Client: The target is SaV-like: MLKQTTTHRPLYEIATEIRRDWSAQKKQFPYAAPYREAMADLTHISDMYGADTAQSVVLYFLSNAASWRGDTAKRIKQELKDIVKANGYKM

The starting antibody Fv, numbered sequentially along each chain, is: VH: QVQLVQSGAEVKKPGSSVKVSCKASGYGVLSSQISWVRQAPGQGLEYLGIIPFLNSTTNYNEKFKGRVTITADKSTSTAYMELSSLRSEDTAVYYCARLILDESTIFYHENVWGQGTMVTVSS VL: DVVMTQSPLSLPVTLGQPASISCRSSQSLSLDEEDTLLYWFQQRPGQSPRRLIYKASNLDSGVPDRFSGSGSGTDFTLKISRVEAEDVGVYYCMQNVELPFTFGQGTKLEIK

Predicted structure:
């Protein structure tokens, strides 16, 4: 069976939008920032990041980004949740 | 199965420093982050700070700013907490823990605490 | 700092009876409808703490279903439907909304 690639926009594009929204809010989110920076090096949820997976990076981002709020935050968090669910992660 | 194993107990004099190690083992260590929490005898839990292994960007409780240094060495999967200018009030059990992994139902990213390291500061 | 206040601080309970522990925060822990950043930990005598409940109401893996968490905003409750001998220990709530993360004072559960 061909592996079906989850269709989603590149993780590095999502990371760029996150960075812009944090700048617009004039806030830093130090617990989530390392994971945003890691996503900037990733394209697909199935990619590897060193010995970890892109999925692990996204899950840690979500776990650490609870204080990031607003309409953009809600949309992007839901987008990332949908990406990990489609890749087989149970939420 | 994730484990956090800490270095052994220490007896220190006021004004000195202590460095406690926390070795992480198991899957998903690179994405992990280590929190440090202490507990004075008969007292509650107090947060000190956090470090992710990913890029070692730390955050500290402002109460300890200037006295606590948290570092990590991802090649050994070990985090460190150093507390300087020790006072008798710093006598406590010091814990490392993986506290901030919500919805951690994946097999190897569960919340876990180290065994604790007793640091006694006495004249 | 967010102040976390637990009551009671001491809770003697007869085996098999229910127990209830209250936690109140000085500000709301509910950031979005999905995220209420309140956590419950158990520390048995001589042991490290362990997480019981995450995000106010979700049982952690391996926690017996006699434990439950509830609440939102500033008022939270941990309940044990039927206390067992292994439940002896100190229970802490923790907020994860802002730095520094802060804990309640602890509630010592004892068998009378």
């Amino acid at each position: 069976m061909l592996k079906q690639t989850t269709t989603h926009r590149p993780l590095y594009e999502i990371a760029t939008e996150i960075r812009r929204d944090w700048s617009a809010q004039k806030k830093q989110f130090p617990y989530a920032a390392p994971y945003r920076e890691a996503m900037a090096d990733l394209t697909h949820i199935s990619d590897m990041y060193g010995a970890d997976t892109a999925q692990s990076v996204v899950l840690y981002f979500l776990s650490n980004a609870a204080s990031w709020r607003g309409d953009t935050a809600k949309r992007i968090k839901q987008e990332l949740k949908d990406i990990v669910k489609a890749n087989g992660y149970k939420m | 199965q994730v484990q956090l194993v800490q270095s052994g107990a220490e007896v220190k004099k006021p004004g000195s420093s202590v460095k406690v190690s926390c070795k992480a083992s198991g899957y998903g260590v690179l994405s992990s982050q280590i929190s440090w929490v202490r507990q004075a005898p008969g007292q509650g839990l107090e947060y000190l700070g956090i470090i992710p292994f990913l890029n070692s960007t730390t955050n500290y409780n402002e109460k300890f700013k200037g006295r606590v240094t948290i570092t990590a060495d991802k090649s050994t999967s070990t985090a460190y907490m150093e507390l300087s200018s020790l006072r008798s009030e710093d006598t406590a059990v010091y814990y490392c823990a993986r506290l901030i992994l919500d919805e951690s139902t994946i097999f190897y990213h569960e919340n876990v605490w180290g065994q604790g390291t007793m640091v006694t500061v006495s004249s | 700092d967010v102040v976390m206040t637990q009551s009671p601080l001491s809770l003697p309970v007869t085996l098999g009876q229910p127990a209830s522990i209250s936690c109140r925060s000085s500000q709301s822990l509910s950031l979005d409808e999905e995220d209420t950043l309140l956590y419950w930990f158990q520390q048995r005598p001589g042991q490290s703490p362990r997480r019981l409940i995450y995000k106010a109401s979700n049982l952690d893996s391996g926690v017996p279903d006699r434990f439950s968490g509830s609440g939102s905003g500033t008022d939270f409750t941990l309940k044990i439907s039927r206390v067992e001998a292994e439940d002896v220990g100190v229970y802490y709530c923790m907020q994860n909304v802002e730095l520094p993360f802060t804990f309640g004072q602890g509630t010592k559960l004892e068998i009378k």

Consultant: All structures and binding outcomes here are computed predictions, not measurements.

Client: Does G to L at position H:28 in the heavy chain, with D to W at position L:32 in the light chain, leave binding unchanged?

Consultant: No, predicted binding goes down. In the parent, H:G28 grazes the target's D52 and Y60, and L:D32 grazes its R69. The mutant has no reliable pose, so added bulk is only a possible cause, and neither mutation can be singled out. The starting design remains the parent.

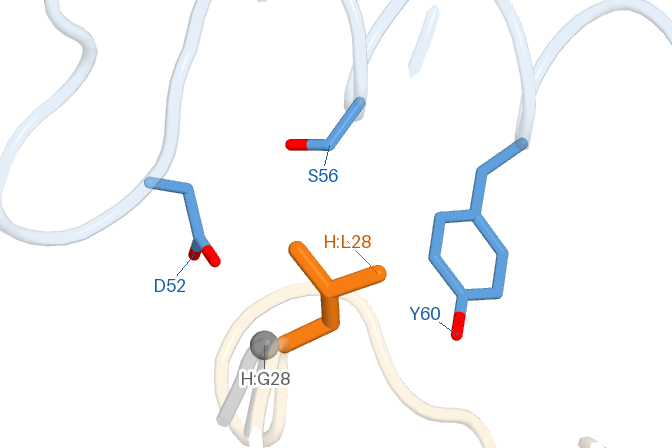
G to L at position H:28, with the old residue gray, the new one orange, and target D52, S56 and Y60 blue. The close-ups each come from a single predicted structure, whose polar contacts are dashed; the text follows the consensus of the predictions, so the two can differ.

Client: What does L to D at position H:101 do to binding?

Consultant: It weakens predicted binding, so the parent stays. H:L101, in CDR-H3, rests against the target's Y60, whereas the mutant cannot be placed with confidence. A short, charged aspartate is probably a poor substitute for leucine beside an aromatic ring.

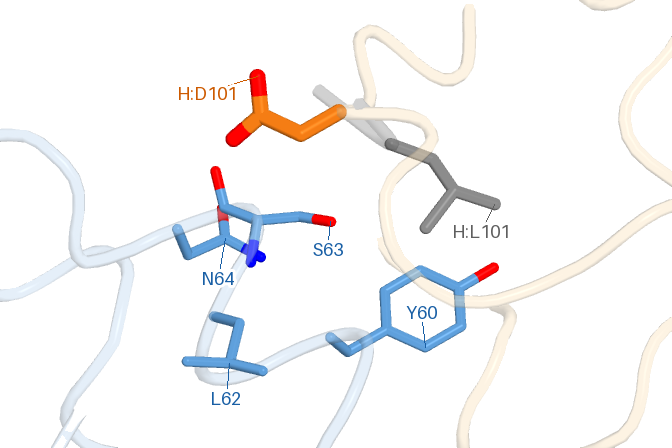
L to D at position H:101, overlaid on the parent's pose, with target Y60, L62, S63 and N64.

Client: I'm tempted to drop the mutant combining G to S at position H:28, I to L at H:100, D to S at H:102 and T to S at H:105. Would I miss a better binder?

Consultant: No, drop it; modelled binding declines. The parent's H:D102 makes a backbone hydrogen bond with the target's S63. The others only brush the target: H:G28 at D52 and Y60, H:I100 at S63 and N64, and H:T105 at Y89. With no dependable pose for the mutant, the cause stays open.

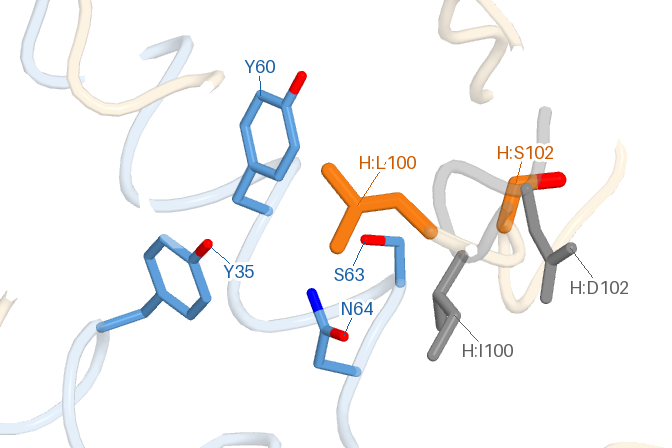
D to S at position H:102 and I to L at H:100, with target Y35, Y60, S63 and N64.

Client: Is binding enhanced by S to L at position H:31?

Consultant: Yes, it is predicted to be enhanced, and this mutant becomes the parent. The CDR-H1 serine hydrogen-bonds to the target's D52 and S56 and touches Y60. Leucine gives up those bonds, keeps a backbone hydrogen bond to target Y35, and nestles against Y35, D52, S56 and Y60. Nonpolar packing between the tyrosines apparently outweighs the lost polar contacts.

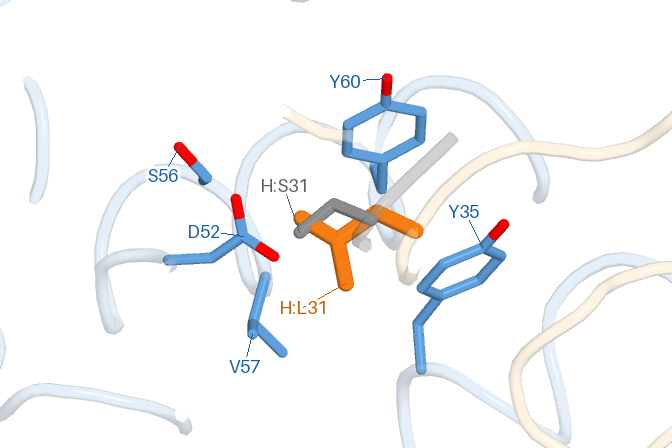
S to L at position H:31, with target Y35, D52, S56 and Y60.

Client: Does L to N at position H:31 reduce affinity?

Consultant: Yes, predicted affinity falls sharply, so leucine stays. Its contacts with the target's Y35, D52, S56 and Y60 give way to an uncertain pose. Asparagine is about leucine's size but polar, which suggests that a side chain filling this space needs to be hydrophobic.

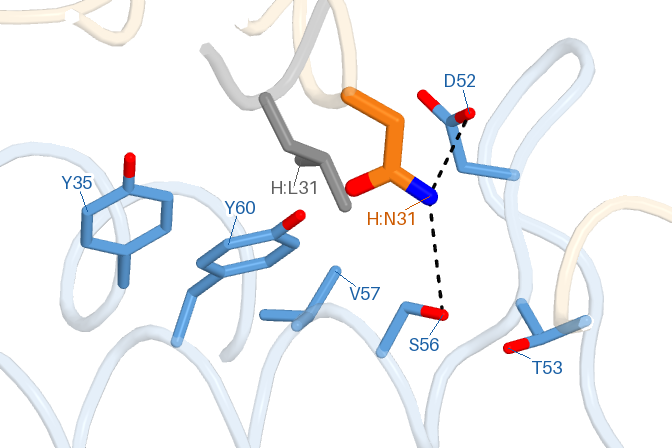
L to N at position H:31, with target Y35, D52, S56 and Y60.

Client: Would you keep Y to V at position H:108 or drop it?

Consultant: Either way; computed binding hardly shifts, and the parent is retained. The tyrosine lies against the target's L59 and Y60, while valine makes no lasting contact. Neighbouring H:F107 now meets Y60, which may compensate.

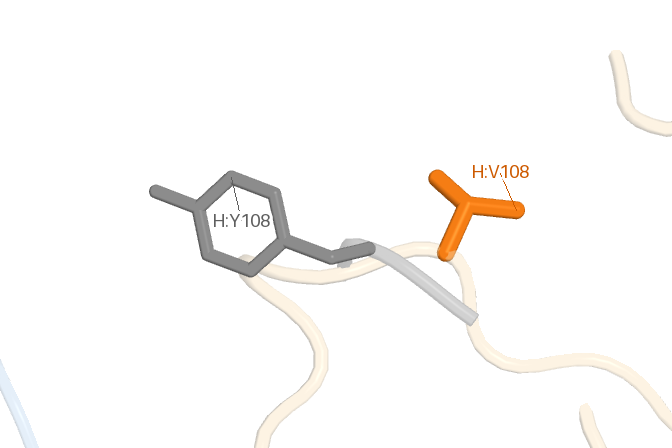
Y to V at position H:108, with the parent overlaid on the mutant's pose.

Client: Does Y to M at position H:27, with S to R at H:32, leave binding unchanged?

Consultant: No, binding is predicted to go down, and neither is carried forward. H:Y27 skims the target's D52 and H:S32 its Y35, but the mutant finds no convincing placement. Arginine may crowd the loop, though its effect isn't isolated.

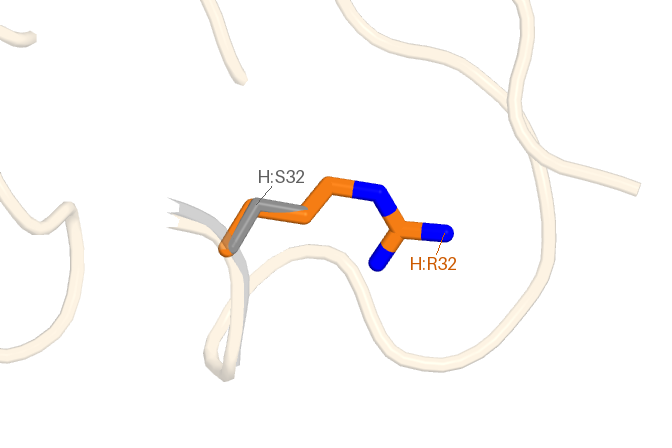
S to R at position H:32, in close-up.

Client: What does I to P at position H:100 do to binding?

Consultant: It weakens modelled binding, so isoleucine stays. H:I100 has only glancing contact with the target's S63 and N64, yet the mutant's pose is unreliable. Proline restricts the backbone and removes its amide hydrogen, so it may distort CDR-H3.

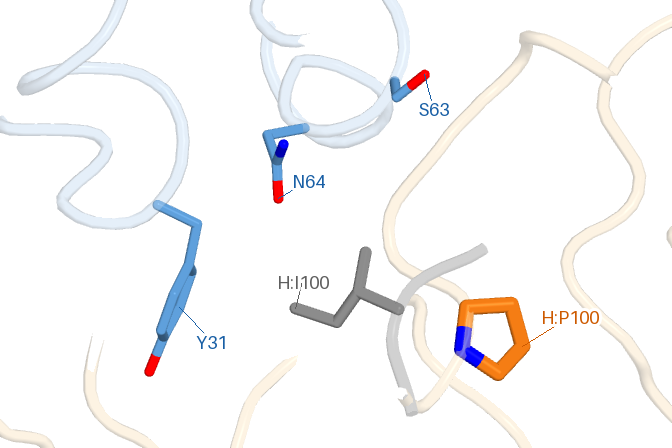
I to P at position H:100, with target Y31, S63 and N64.

Client: I'm tempted to drop the mutant pairing L to F at position H:31 with E to L at L:33. Would I miss a better binder?

Consultant: No, drop it; predicted binding declines steeply, with no trustworthy pose. Phenylalanine may be too large for leucine's place between the target's Y35 and Y60. Replacing L:E33 also removes a salt bridge to the target's K74, so either mutation could be responsible.

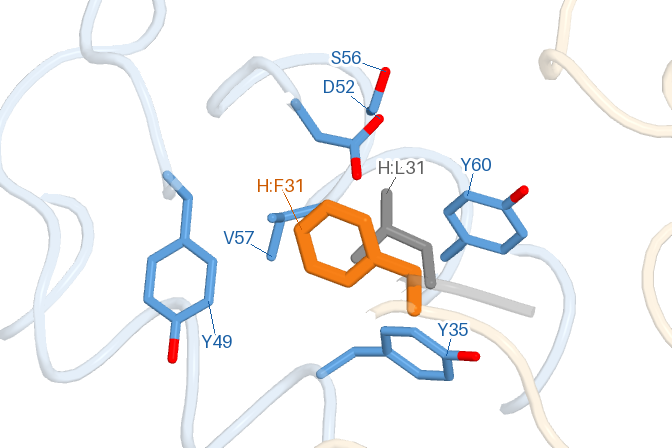
L to F at position H:31, with target Y35, Y49, D52, S56 and Y60.

Client: Is binding enhanced by Y to Q at position H:27?

Consultant: Yes, the predicted gain is large, and this becomes the parent. The tyrosine only grazes the target's D52, glutamine has no persistent target contact, and H:L31 loses its packing against target Y35. These contacts don't explain the improvement.

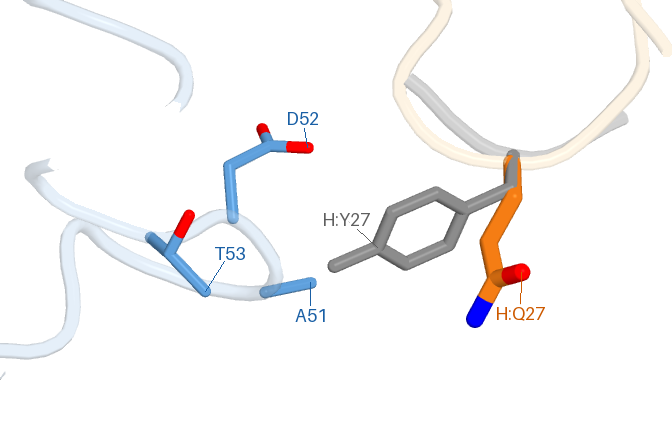
Y to Q at position H:27, with target A51, D52 and T53.

Client: Does combining Q to I at position H:33, E to D at H:103, S to P at H:104 and N to S at L:96 reduce affinity?

Consultant: No, computed affinity increases, and all four pass into the new parent. H:Q33 hydrogen-bonds to the target's Y35, N64 and Y31 backbone; isoleucine instead presses against Y31 and Y35. Target Y31 also gains a backbone hydrogen bond with L:S96 and packing from H:L101, while H:I106 loses its backbone bond to target Y89. H:103 and H:104 have no stable target contact before or after. Closer enclosure of Y31 may help, but no single mutation can take the credit.

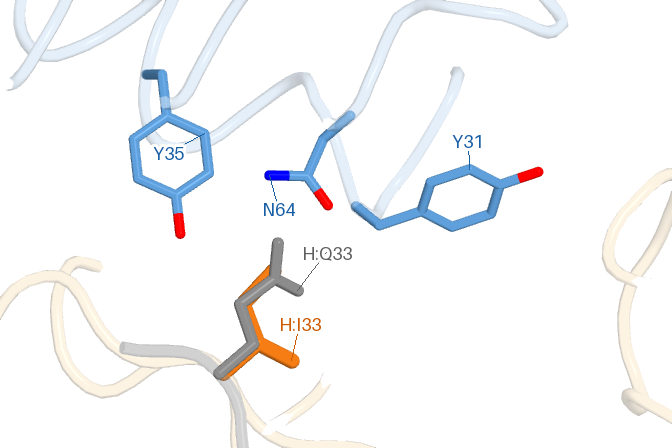
Q to I at position H:33, with target Y31, Y35 and N64.

Client: Would you keep or drop the mutant with L to D at position H:31, I to V at H:33, F to D at H:107 and D to F at L:35?

Consultant: Drop it; predicted binding suffers badly, and no clear pose emerges. Each replaced residue lies against the target: H:L31 at D52, S56 and Y60, H:I33 at Y31 and Y35, H:F107 at Y60, and L:D35 at A66. The new aspartates remove hydrophobic surface, and H:D31 may repel target D52, though the effects can't be separated.

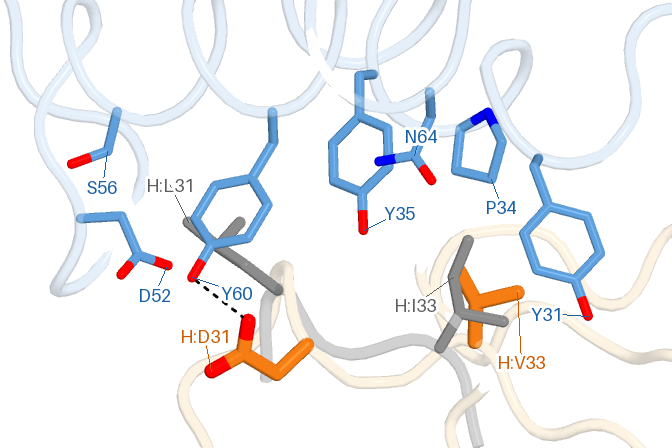
L to D at position H:31 and I to V at H:33, with target Y31, Y35, D52, S56 and Y60.

Client: Does I to L at position H:33 leave binding unchanged?

Consultant: No, modelled binding drops sharply, so isoleucine stays. Both side chains contact the target's Y31 and Y35, and H:L31 even regains packing against Y35, so the contacts don't account for the loss. Isoleucine branches nearer the backbone, and that shape may fit better.

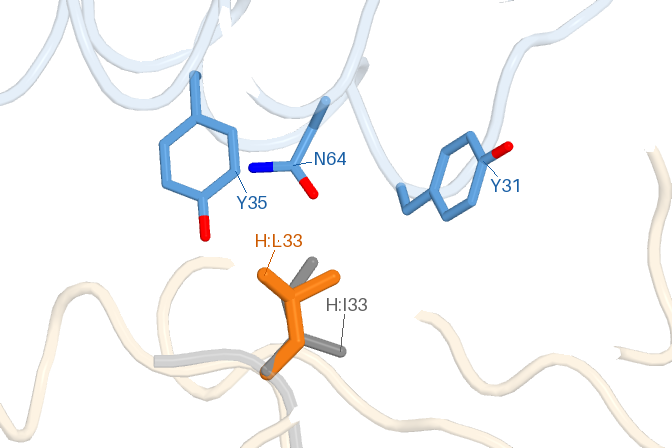
I to L at position H:33, with target Y31, Y35 and N64.

Client: What does H to V at position H:109 do to binding?

Consultant: Nothing notable; predicted binding holds steady, and the parent keeps histidine. Valine sits against the target's Y60, which histidine only brushes. Meanwhile H:I106 trades contact with target L59 for packing against M91 and a backbone hydrogen bond to Y89. These shifts may offset one another.

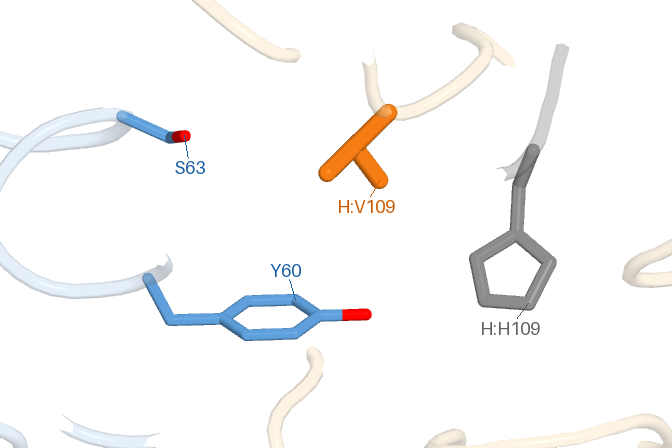
H to V at position H:109, with the parent overlaid on the mutant's pose beside target Y60 and S63.

Client: I'm tempted to drop the mutant pairing L to R at position H:30 with F to L at H:107. Would I miss a better binder?

Consultant: Yes, keep it; it is predicted to bind better and becomes the parent. H:L30 has no consistent target contact, whereas arginine forms a salt bridge with the target's D52. H:L107 touches target Y60 more lightly than phenylalanine does, but Y60 gains packing from H:I100 and a backbone hydrogen bond with H:Y108. The charge pairing, the rearrangement or both could explain the gain.

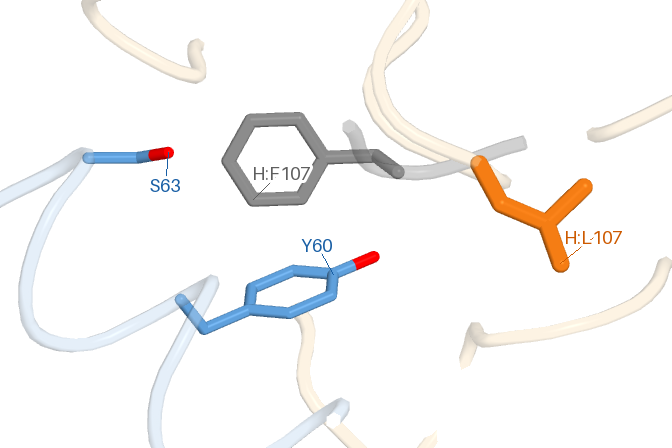
F to L at position H:107, with target Y60 and S63.

Client: Which design is best overall?

Consultant: This latest parent, which has a confidently modelled interface and is predicted to bind far better than the start. It carries H:Q27, H:R30, H:L31, H:I33, H:D103, H:P104, H:L107 and L:S96.

Its sequence is: VH: QVQLVQSGAEVKKPGSSVKVSCKASGQGVRLSIISWVRQAPGQGLEYLGIIPFLNSTTNYNEKFKGRVTITADKSTSTAYMELSSLRSEDTAVYYCARLILDDPTILYHENVWGQGTMVTVSS VL: DVVMTQSPLSLPVTLGQPASISCRSSQSLSLDEEDTLLYWFQQRPGQSPRRLIYKASNLDSGVPDRFSGSGSGTDFTLKISRVEAEDVGVYYCMQSVELPFTFGQGTKLEIK

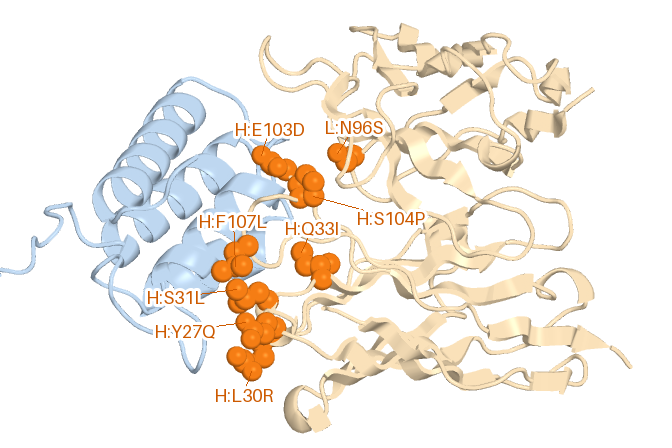
The final complex, with the target pale blue, the binder pale orange and side chains that differ from the start as orange spheres.

Client: What does this target want from a binder?

Consultant: The predictions favor hydrophobic packing around the target's Y31, Y35 and Y60, with polar partners alongside. The clearest preferences are leucine at H:31 and isoleucine over leucine at H:33. In the final model, H:I50, H:L101 and L:F101 also surround target Y31, H:I100 and H:H109 meet Y60, and H:L54 covers P34 and Y35.

Glutamine is strongly favored over tyrosine at H:27, for unclear reasons. Arginine at H:30 complements target D52, although its benefit is never isolated. H:108 and H:109 each tolerate valine.

The predictions argue against asparagine at H:31, proline at H:100 and aspartate at H:101. Aromatic or acidic residues at H:31 also look risky, though they appear only alongside other mutations. Near these tyrosines, side-chain shape seems to matter as well as hydrophobicity.